The target, a thioesterase family protein from Chloroflexota: MKITPPDLAHVTALPLMLRRVVPPEYSDENRHMNVRHYLALFDDAGYPLIEMIGLTPEFYARTQRGGFDLEHHVHYLNEVLIGDTVAVYARLLGRSAKRMHYMLFMVNEARANLAAVFECVNSHADLTVRRTAEWPDEIAAALDRVIAENSALGWAAPVCGVIAP

The starting binder, a nanobody: EVQLVESGGGLVQAGGSLRLSCAASGFSDDFDYSGWYRQAPGKQRVVVASIQMSGRTEYPDSVKGRFTISRDNAKNTVYLQMNSLKPEDTAVYYCAKGGWFGDRLILHWGQGTQVTVSS

This is the structural model for those sequences.
């Protein structure tokens, strides 16, 4: 299924998670950023995202909780070259009792385009019994606040339509 | 080479205020994370304020409401406004800047600036 990419102005109004210059070691044989480094940058960006809702390294260490990704959907829209500056923006879409649903948007600032779109469903886990677990109340409240802010935006997130929390 | 230089420390009476600054140089990328840490004699270094690229800030309860982190991206500078200072705030304060690489927060550190709060 093809998506309709959102306007860059809409994407760049979202919370910025990270901004990096693509180093030479990310290169493939064609001087493009290798696909695995798109995923690596999206993974890196997930950590400041979950910190926004209180899922910090301290929280996980203290509570013996964890998280793991269940599903990804990725659209690779434009190439990224070595030396380009990329920025990853986040939109939190929804949650269930145990899961959250979000999107990350990679903007290539050097070329003024949307390089990739990443959609994720992530589950909360209790590592003492190694099973999925419900969000603690304070985390659920933080999720709901951010989701409400993101749902009030005047543009539709380009969801794939087949993954949900 | 990344260099972080803290300034603004000193001696202040309890109830007073200080503003710390941390200027970064030798770095071509923006930082995903900036933070202020402190280390009292005989204690471990602990975070007292952080700010992410999104603008999200975090504070431990011991300083919440009294300390405020802010940044000026044009100057590559991050600040810590410390109000209502208490003797227990006495410590060396360190600036840290860096980013997330997977689940690891990888930081560059300044040399530290002494803050002493007299009663």
């Amino acid at each position: 299924m093809k998506i309709t990419p959102p306007d860059l102005a809409h994407v760049t109004a979202l919370p910025l998670m990270l901004r990096r210059v693509v180093p030479p070691e990310y290169s493939d044989e064609n001087r493009h950023m290798n696909v695995r480094h798109y995923l690596a940058l999206f993974d890196d960006a997930g950590y400041p995202l979950i910190e926004m809702i209180g899922l910090t390294p301290e929280f996980y260490a203290r509570t013996q909780r964890g998280g793991f990704d269940l599903e990804h959907h990725v659209h690779y829209l434009n190439e990224v070259l070595i030396g380009d500056t990329v920025a990853v923006y986040a939109r939190l879409l929804g949650r269930s009792a145990k899961r959250m649903h979000y999107m990350l948007f990679m903007v290539n600032e050097a070329r003024a385009n949307l390089a990739a779109v990443f959609e994720c469903v992530n589950s909360h886990a209790d590592l003492t019994v190694r099973r999925t677990a419900e969000w603690p109340d304070e985390i659920a409240a933080a999720l709901d606040r951010v989701i409400a802010e993101n749902s009030a935006l005047g543009w539709a997130a380009p969801v794939c339509g087949v993954i949900a929390p | 080479e990344v260099q972080l230089v803290e300034s603004g420390g000193g001696l202040v009476q309890a109830g007073g205020s200080l503003r710390l600054s941390c200027a970064a140089s030798g770095f071509s990328d923006d930082f995903d994370y900036s933070g202020w840490y402190r280390q009292a004699p005989g204690k471990q270094r602990v975070v007292v304020a952080s700010i992410q690229m999104s603008g999200r800030t975090e504070y431990p309860d011991s300083v919440k409401g009294r300390f405020t982190i802010s940044r000026d991206n044009a100057k590559n500078t991050v600040y810590l406004q410390m109000n209502s200072l208490k003797p227990e705030d006495t410590a060396v304060y360190y600036c840290a800047k860096g980013g997330w690489f997977g689940d690891r927060l990888i930081l560059h550190w300044g040399q530290g600036t002494q803050v002493t709060v007299s009663s």

All structures and binding effects described here were predicted by computation, and none was measured. Residues are numbered sequentially along each chain, without an antibody numbering scheme.

The site had two main parts. A loop and strand of the target, from P15 to V21, offered hydrophobic residues, backbone groups and the arginines R19 and R20. Beside them lay a helical surface bearing D44, Y47, P48, E51 and M52. The nanobody's first binding loop, CDR1, faced the strand, while CDR2 and CDR3 each reached both parts. The starting design served as the first lead, and each trial was built on the current lead and compared with it.

## Trial 1: D103G

The binder's D103, in CDR3, rested against the target's Y47. All told, the D103G variant was predicted to bind the target more strongly, and it became the current lead.

G103 only grazed Y47, so the contacts did not explain the gain. Removing a negative charge near the target's acidic helical surface may have helped, as may glycine's backbone freedom.

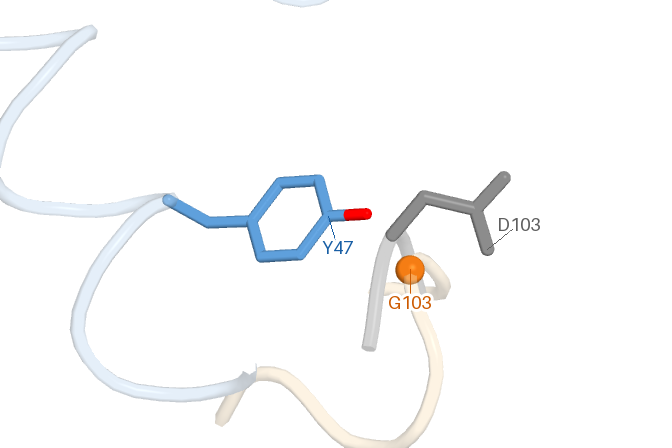
D103G beside the target's Y47, with the old side chain in gray, the new residue in orange and the target in blue. Dashes in these pictures mark polar contacts in a single prediction; the text goes by what most predictions agree on, which may be fewer bonds.

## Trial 2: D30T/Q52H

D30 in CDR1 formed a salt bridge with the target's R19, while Q52 in CDR2 lay against the target's P48 and hydrogen-bonded to its E51. Computationally, the binder carrying D30T/Q52H bound comparably to the current lead, which stayed in place.

T30 still touched R19 and H52 kept the bond to E51, although the binder's M53 lost contact with R19. The salt bridge seemed dispensable, at least in this pairing.

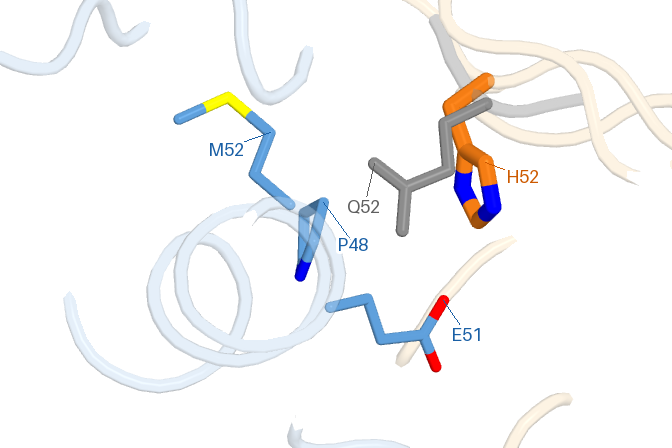
Q52H with the target's P48, E51 and M52.

## Trial 3: D30T/D32N

These two CDR1 aspartates paired with the target's arginines, D30 with R19 and D32 with R20. For the D30T/D32N variant, the predicted affinity declined sharply, and the pair was dropped.

The variant could not be placed reliably on the target. Since D30T had been tolerated in trial 2, suspicion fell on D32N, or on losing both charges together.

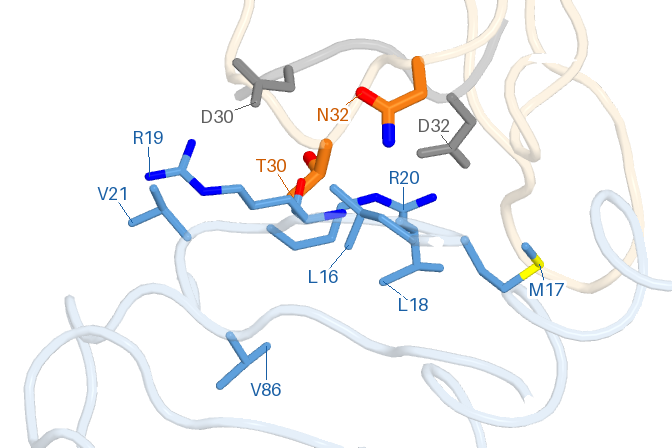
D30T/D32N laid onto the current lead's pose, with the target's L16 to V21 and V86.

## Trial 4: D30W/R56L

D30 was the partner of the target's R19, and R56 in CDR2 leaned on the target's M52 and hydrogen-bonded to its backbone. Overall, the D30W/R56L variant was predicted to bind far more weakly.

No dependable pose emerged. Tryptophan may have been too bulky, and leucine's side chain cannot donate a hydrogen bond, but the two effects could not be separated.

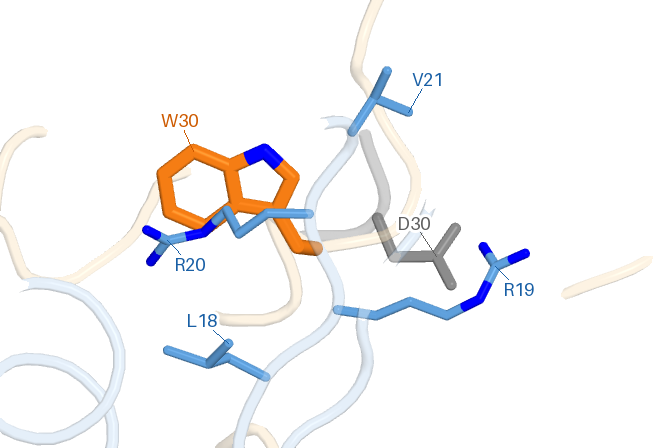
D30W overlaid on the current lead's pose, with the target's L18, R19, R20 and V21.

## Trial 5: D30H/F101D

Both positions faced the target's arginines: D30 paired with R19, and F101 in CDR3 lay against R20. In the computation, the binder carrying D30H/F101D bound much less favorably than the current lead.

Its position on the target was uncertain. An aspartate near R20 might look attractive, but it could also have been repelled by the target's D44, and the histidine may have had its own cost.

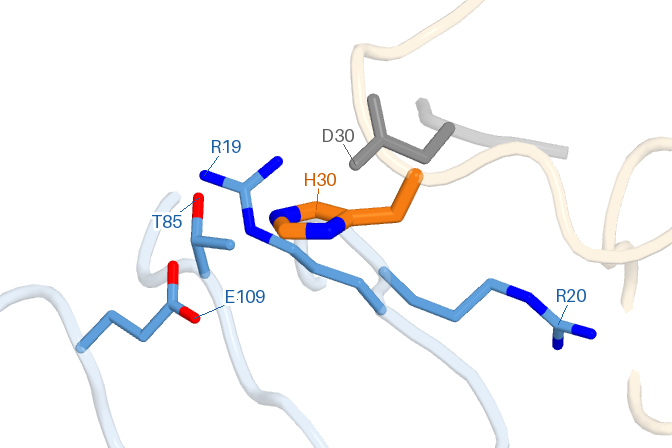
D30H laid onto the current lead's pose, with the target's R19, R20, T85 and E109.

## Trial 6: Q52S

The binder's Q52 reached across to P48 and E51 on the target's helical surface. For the Q52S variant, the modelled affinity declined, so glutamine stayed.

S52 made no lasting contact, although the binder's D30 gained some packing against the target's R19. Serine was probably too short for a gap that glutamine and histidine could both span.

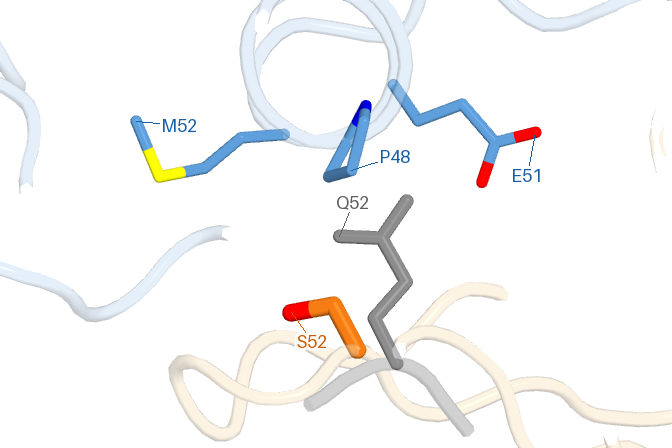
Q52S with the target's P48, E51 and M52.

## Trial 7: D32M/S54L

D32 held the salt bridge to the target's R20, and S54 in CDR2 shared a backbone-to-backbone hydrogen bond with the target's L16. All told, the D32M/S54L variant was expected to bind much more weakly.

The modelled complex was too uncertain to read. Methionine cannot form a salt bridge, whereas a backbone bond can in principle survive a new side chain. That made D32M the likelier cause, without clearing S54L.

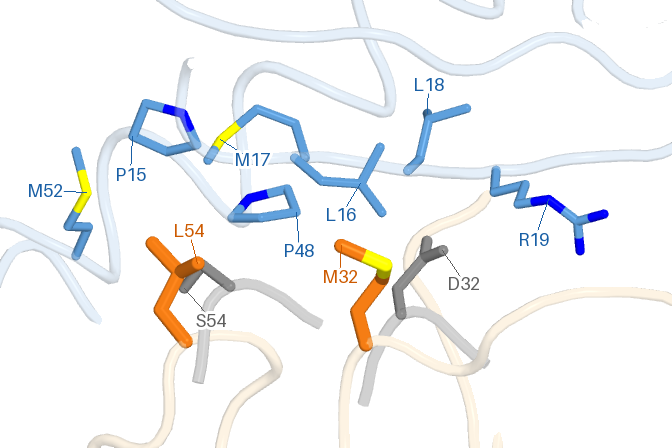
D32M/S54L with the target's P15 to R19, P48 and M52.

## Trial 8: D32N/S54T

The same two binder residues, partners of the target's R20 and L16, here received close chemical relatives. Computationally, the binder carrying D32N/S54T bound very unfavorably compared with the current lead.

Again there was no trustworthy pose. Asparagine has nearly the shape of aspartate but no charge, which suggested that charge mattered at position 32, though threonine could also have contributed.

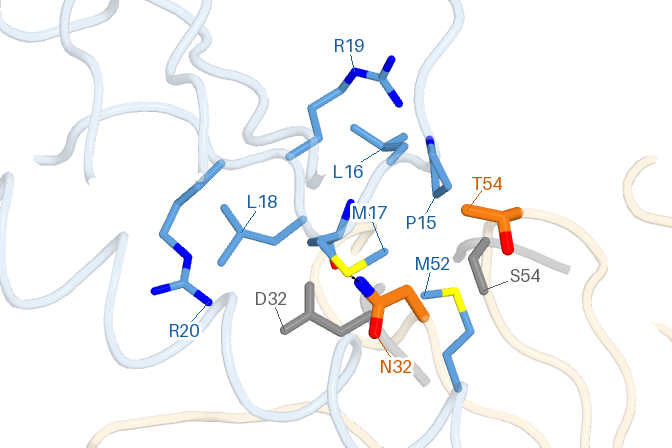
D32N/S54T with the target's P15 to R20 and M52.

## Trial 9: M53L/F101I

M53 in CDR2 stretched along the target's L16, M17, L18 and R19, while the binder's F101 sat against the target's R20. For the M53L/F101I variant, the predicted affinity improved, and both substitutions joined D103G in the current lead.

L53 nestled against L16 and L18, and I101 only brushed the target's R20 and D44. The binder's D32 gained a hydrogen bond to the R19 backbone. The less flexible leucine may have suited this hydrophobic patch, but neither substitution was tested alone here.

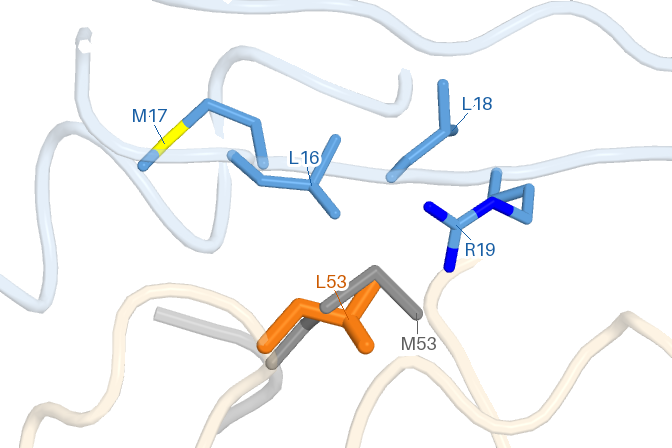
M53L with the target's L16, M17, L18 and R19.

## Trial 10: D32N

The binder's D32 now touched the target's L18, hydrogen-bonded to its R19 backbone and formed the salt bridge with R20. On balance, the D32N variant was predicted to bind far more weakly.

This substitution alone left the binder without a convincing pose. With the side chain's shape almost unchanged, the lost charge opposite R20 was the likely reason, and it could also account for trials 3, 7 and 8.

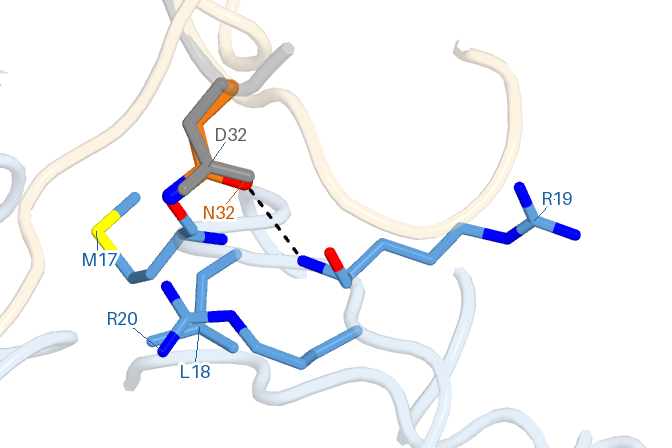
D32N with the target's M17, L18, R19 and R20.

## Trial 11: W100K

W100 in CDR3 laid its rings against the target's Y47, P48 and E51, while its backbone hydrogen-bonded to the target's R20. Computationally, the binder carrying W100K bound far less favorably than the current lead.

No clear binding arrangement remained. Lysine could in principle pair with E51, but a thin, charged chain probably could not replace a broad aromatic face.

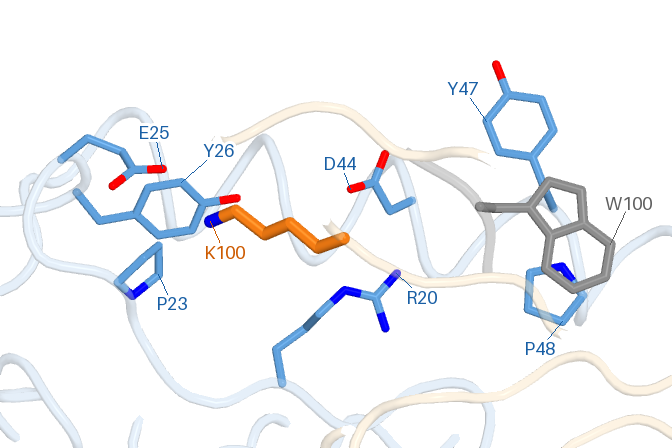
W100K overlaid on the current lead's pose, with the target's R20, P23, E25, Y26, D44, Y47 and P48.

## Trial 12: D32Y/W100R

The binder's D32 engaged the target's strand from L18 to R20, and its W100 covered the helical surface around P48. For the D32Y/W100R variant, the computed affinity fell steeply.

New contacts could not be assigned with confidence. Tyrosine removed the negative charge and arginine removed the aromatic rings, and trials 10 and 11 suggested that either loss might have been enough.

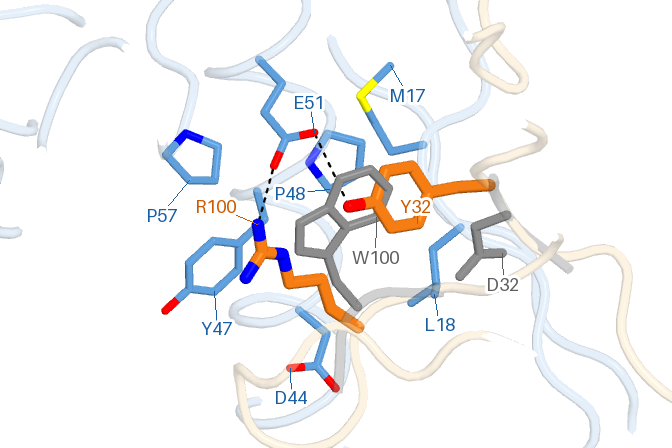
D32Y/W100R with the target's M17, L18, D44, Y47, P48, E51 and P57.

## Trial 13: E58K/W100A

E58 in CDR2 made only glancing contact with the target's E51, part of the patch under the binder's W100. Taken together, E58K/W100A was predicted to weaken binding greatly.

The variant had no well-defined pose. Alanine leaves almost nothing to cover the patch, which probably outweighed any attraction between K58 and E51. The effect of E58K itself remained unknown.

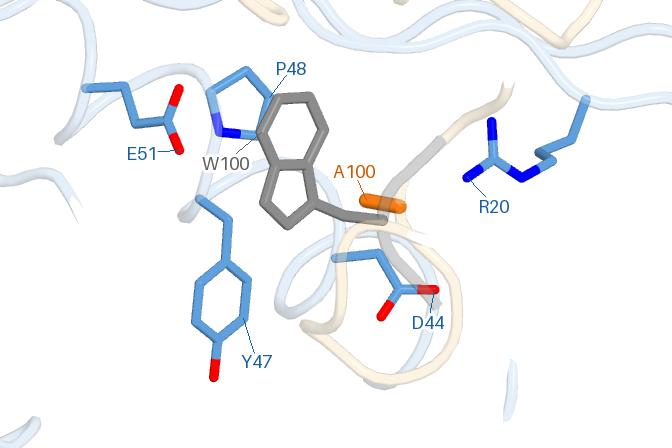
W100A laid onto the current lead's pose, with the target's R20, D44, Y47, P48 and E51.

## Trial 14: W100Y/I101N

In CDR3, W100 pressed on the target's Y47, P48 and E51, while I101 only skimmed the target's R20 and D44. In the model, the binder carrying W100Y/I101N bound comparably to the current lead, and the pair was not carried forward.

Y100 kept the same packing partners and the backbone bond to R20, and added a hydrogen bond to E51. N101 scarcely reached D44, and the binder's D29 gained a bond to the target's V21 backbone. Set against lysine, arginine and alanine, tyrosine suggested that position 100 needed an aromatic ring.

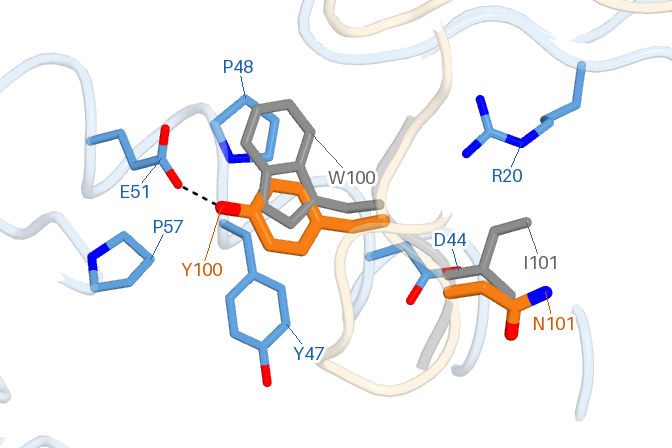
W100Y/I101N with the target's R20, D44, Y47, P48, E51 and P57.

## Trial 15: S28R/Q52I

S28 in CDR1 had no regular partner, and the binder's Q52 still touched the target's P48 and hydrogen-bonded to its E51. For the S28R/Q52I variant, the predicted affinity improved, making it the current lead.

I52 fitted against the target's P48, E51 and M52, while R28 lightly touched its V21. The binder's D29 gained packing against the target's R20 and a bond to the V21 backbone, and S54 met the target's P15. In exchange, D32 lost its bond to the target's R19 backbone, and the binder's R56 lost its contacts with E51.

Hydrophobic packing at position 52 may have been worth more than glutamine's hydrogen bond, but R28 and the wider rearrangement could share the credit.

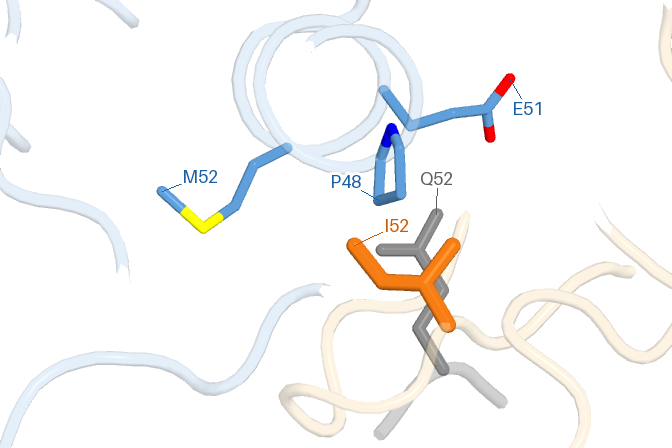
Q52I with the target's P48, E51 and M52.

## Trial 16: I101F

The binder's I101 now had only faint contact with the target's D44, and this substitution restored the starting phenylalanine. All told, the I101F variant was predicted to bind about as strongly as the current lead, so isoleucine stayed.

F101 rested on the target's R20 and W100 regained its backbone bond to that residue, while I52 lost contact with the target's E51. The even result hinted that M53L had driven the gain in trial 9, although the lead had changed since then.

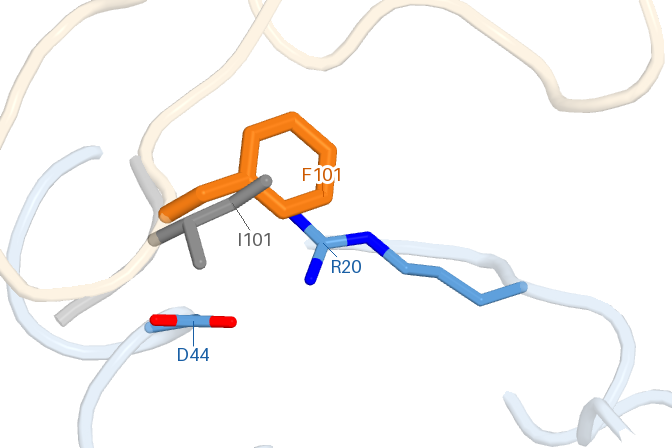
I101F with the target's R20 and D44.

## Trial 17: D29G/D32N

In CDR1, D29 touched the target's R20 and bonded to its V21 backbone, while D32 lay against the target's L18 and paired with R20. Computationally, the binder carrying D29G/D32N bound much less favorably than the current lead.

G29 had no stable contact. N32 stayed against L18 and hydrogen-bonded to the target's R19 backbone, but the salt bridge was gone. A neutral hydrogen bond was apparently no replacement, and D29G may have added to the loss.

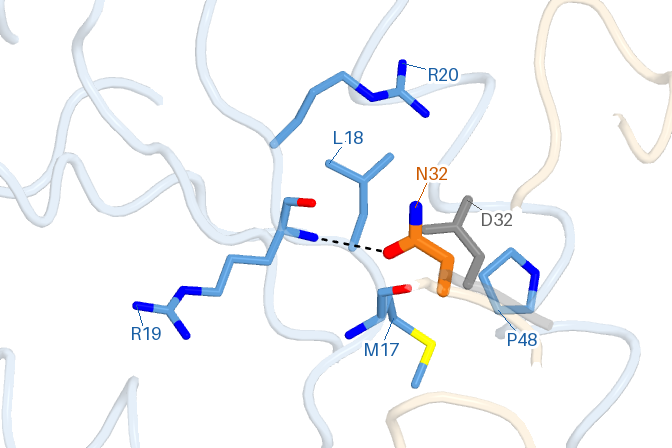
D32N with the target's M17, L18, R19, R20 and P48.

## What the target wants

The best design of the series carried S28R/Q52I/M53L/F101I/D103G. It was predicted to bind far better than the start, with moderate confidence in its modelled interface.

Its sequence: EVQLVESGGGLVQAGGSLRLSCAASGFRDDFDYSGWYRQAPGKQRVVVASIILSGRTEYPDSVKGRFTISRDNAKNTVYLQMNSLKPEDTAVYYCAKGGWIGGRLILHWGQGTQVTVSS

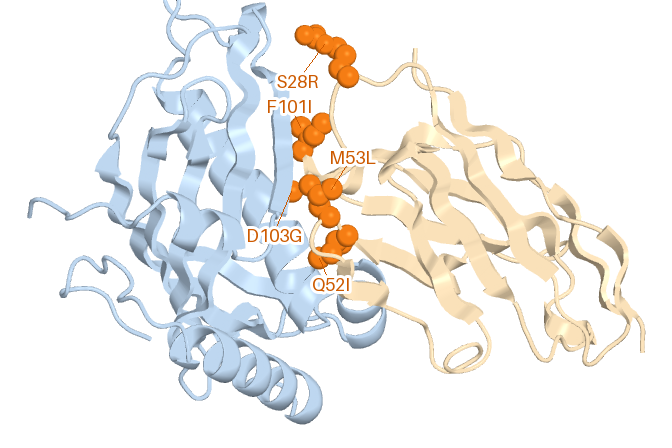
The whole final complex, with the target in pale blue, the binder in pale orange and the side chains that differ from the start as orange spheres.

Above all, the predictions favored two features in the binder: an aspartate at position 32 opposite the target's R20, and tryptophan or tyrosine at position 100 over the target's Y47, P48 and E51.

In CDR2 they favored a side chain at 52 large enough to reach the helical surface and a hydrophobic one at 53 against the target's L16 and L18. Isoleucine and leucine filled these roles in the best design, though each arrived with a second substitution. The binder's D29, D30, S54, R56 and G102 supplied polar contacts with the target's V21, R19, L16, M52 and D44, respectively, but none was changed alone. Glycine was preferred to aspartate at 103, while 101 accepted phenylalanine, isoleucine or, alongside Y100, asparagine.

The changes to avoid, according to the predictions, were shortening position 52 to serine, putting a small or positively charged residue at 100, and removing the negative charge at 32, even with a residue as similar as asparagine.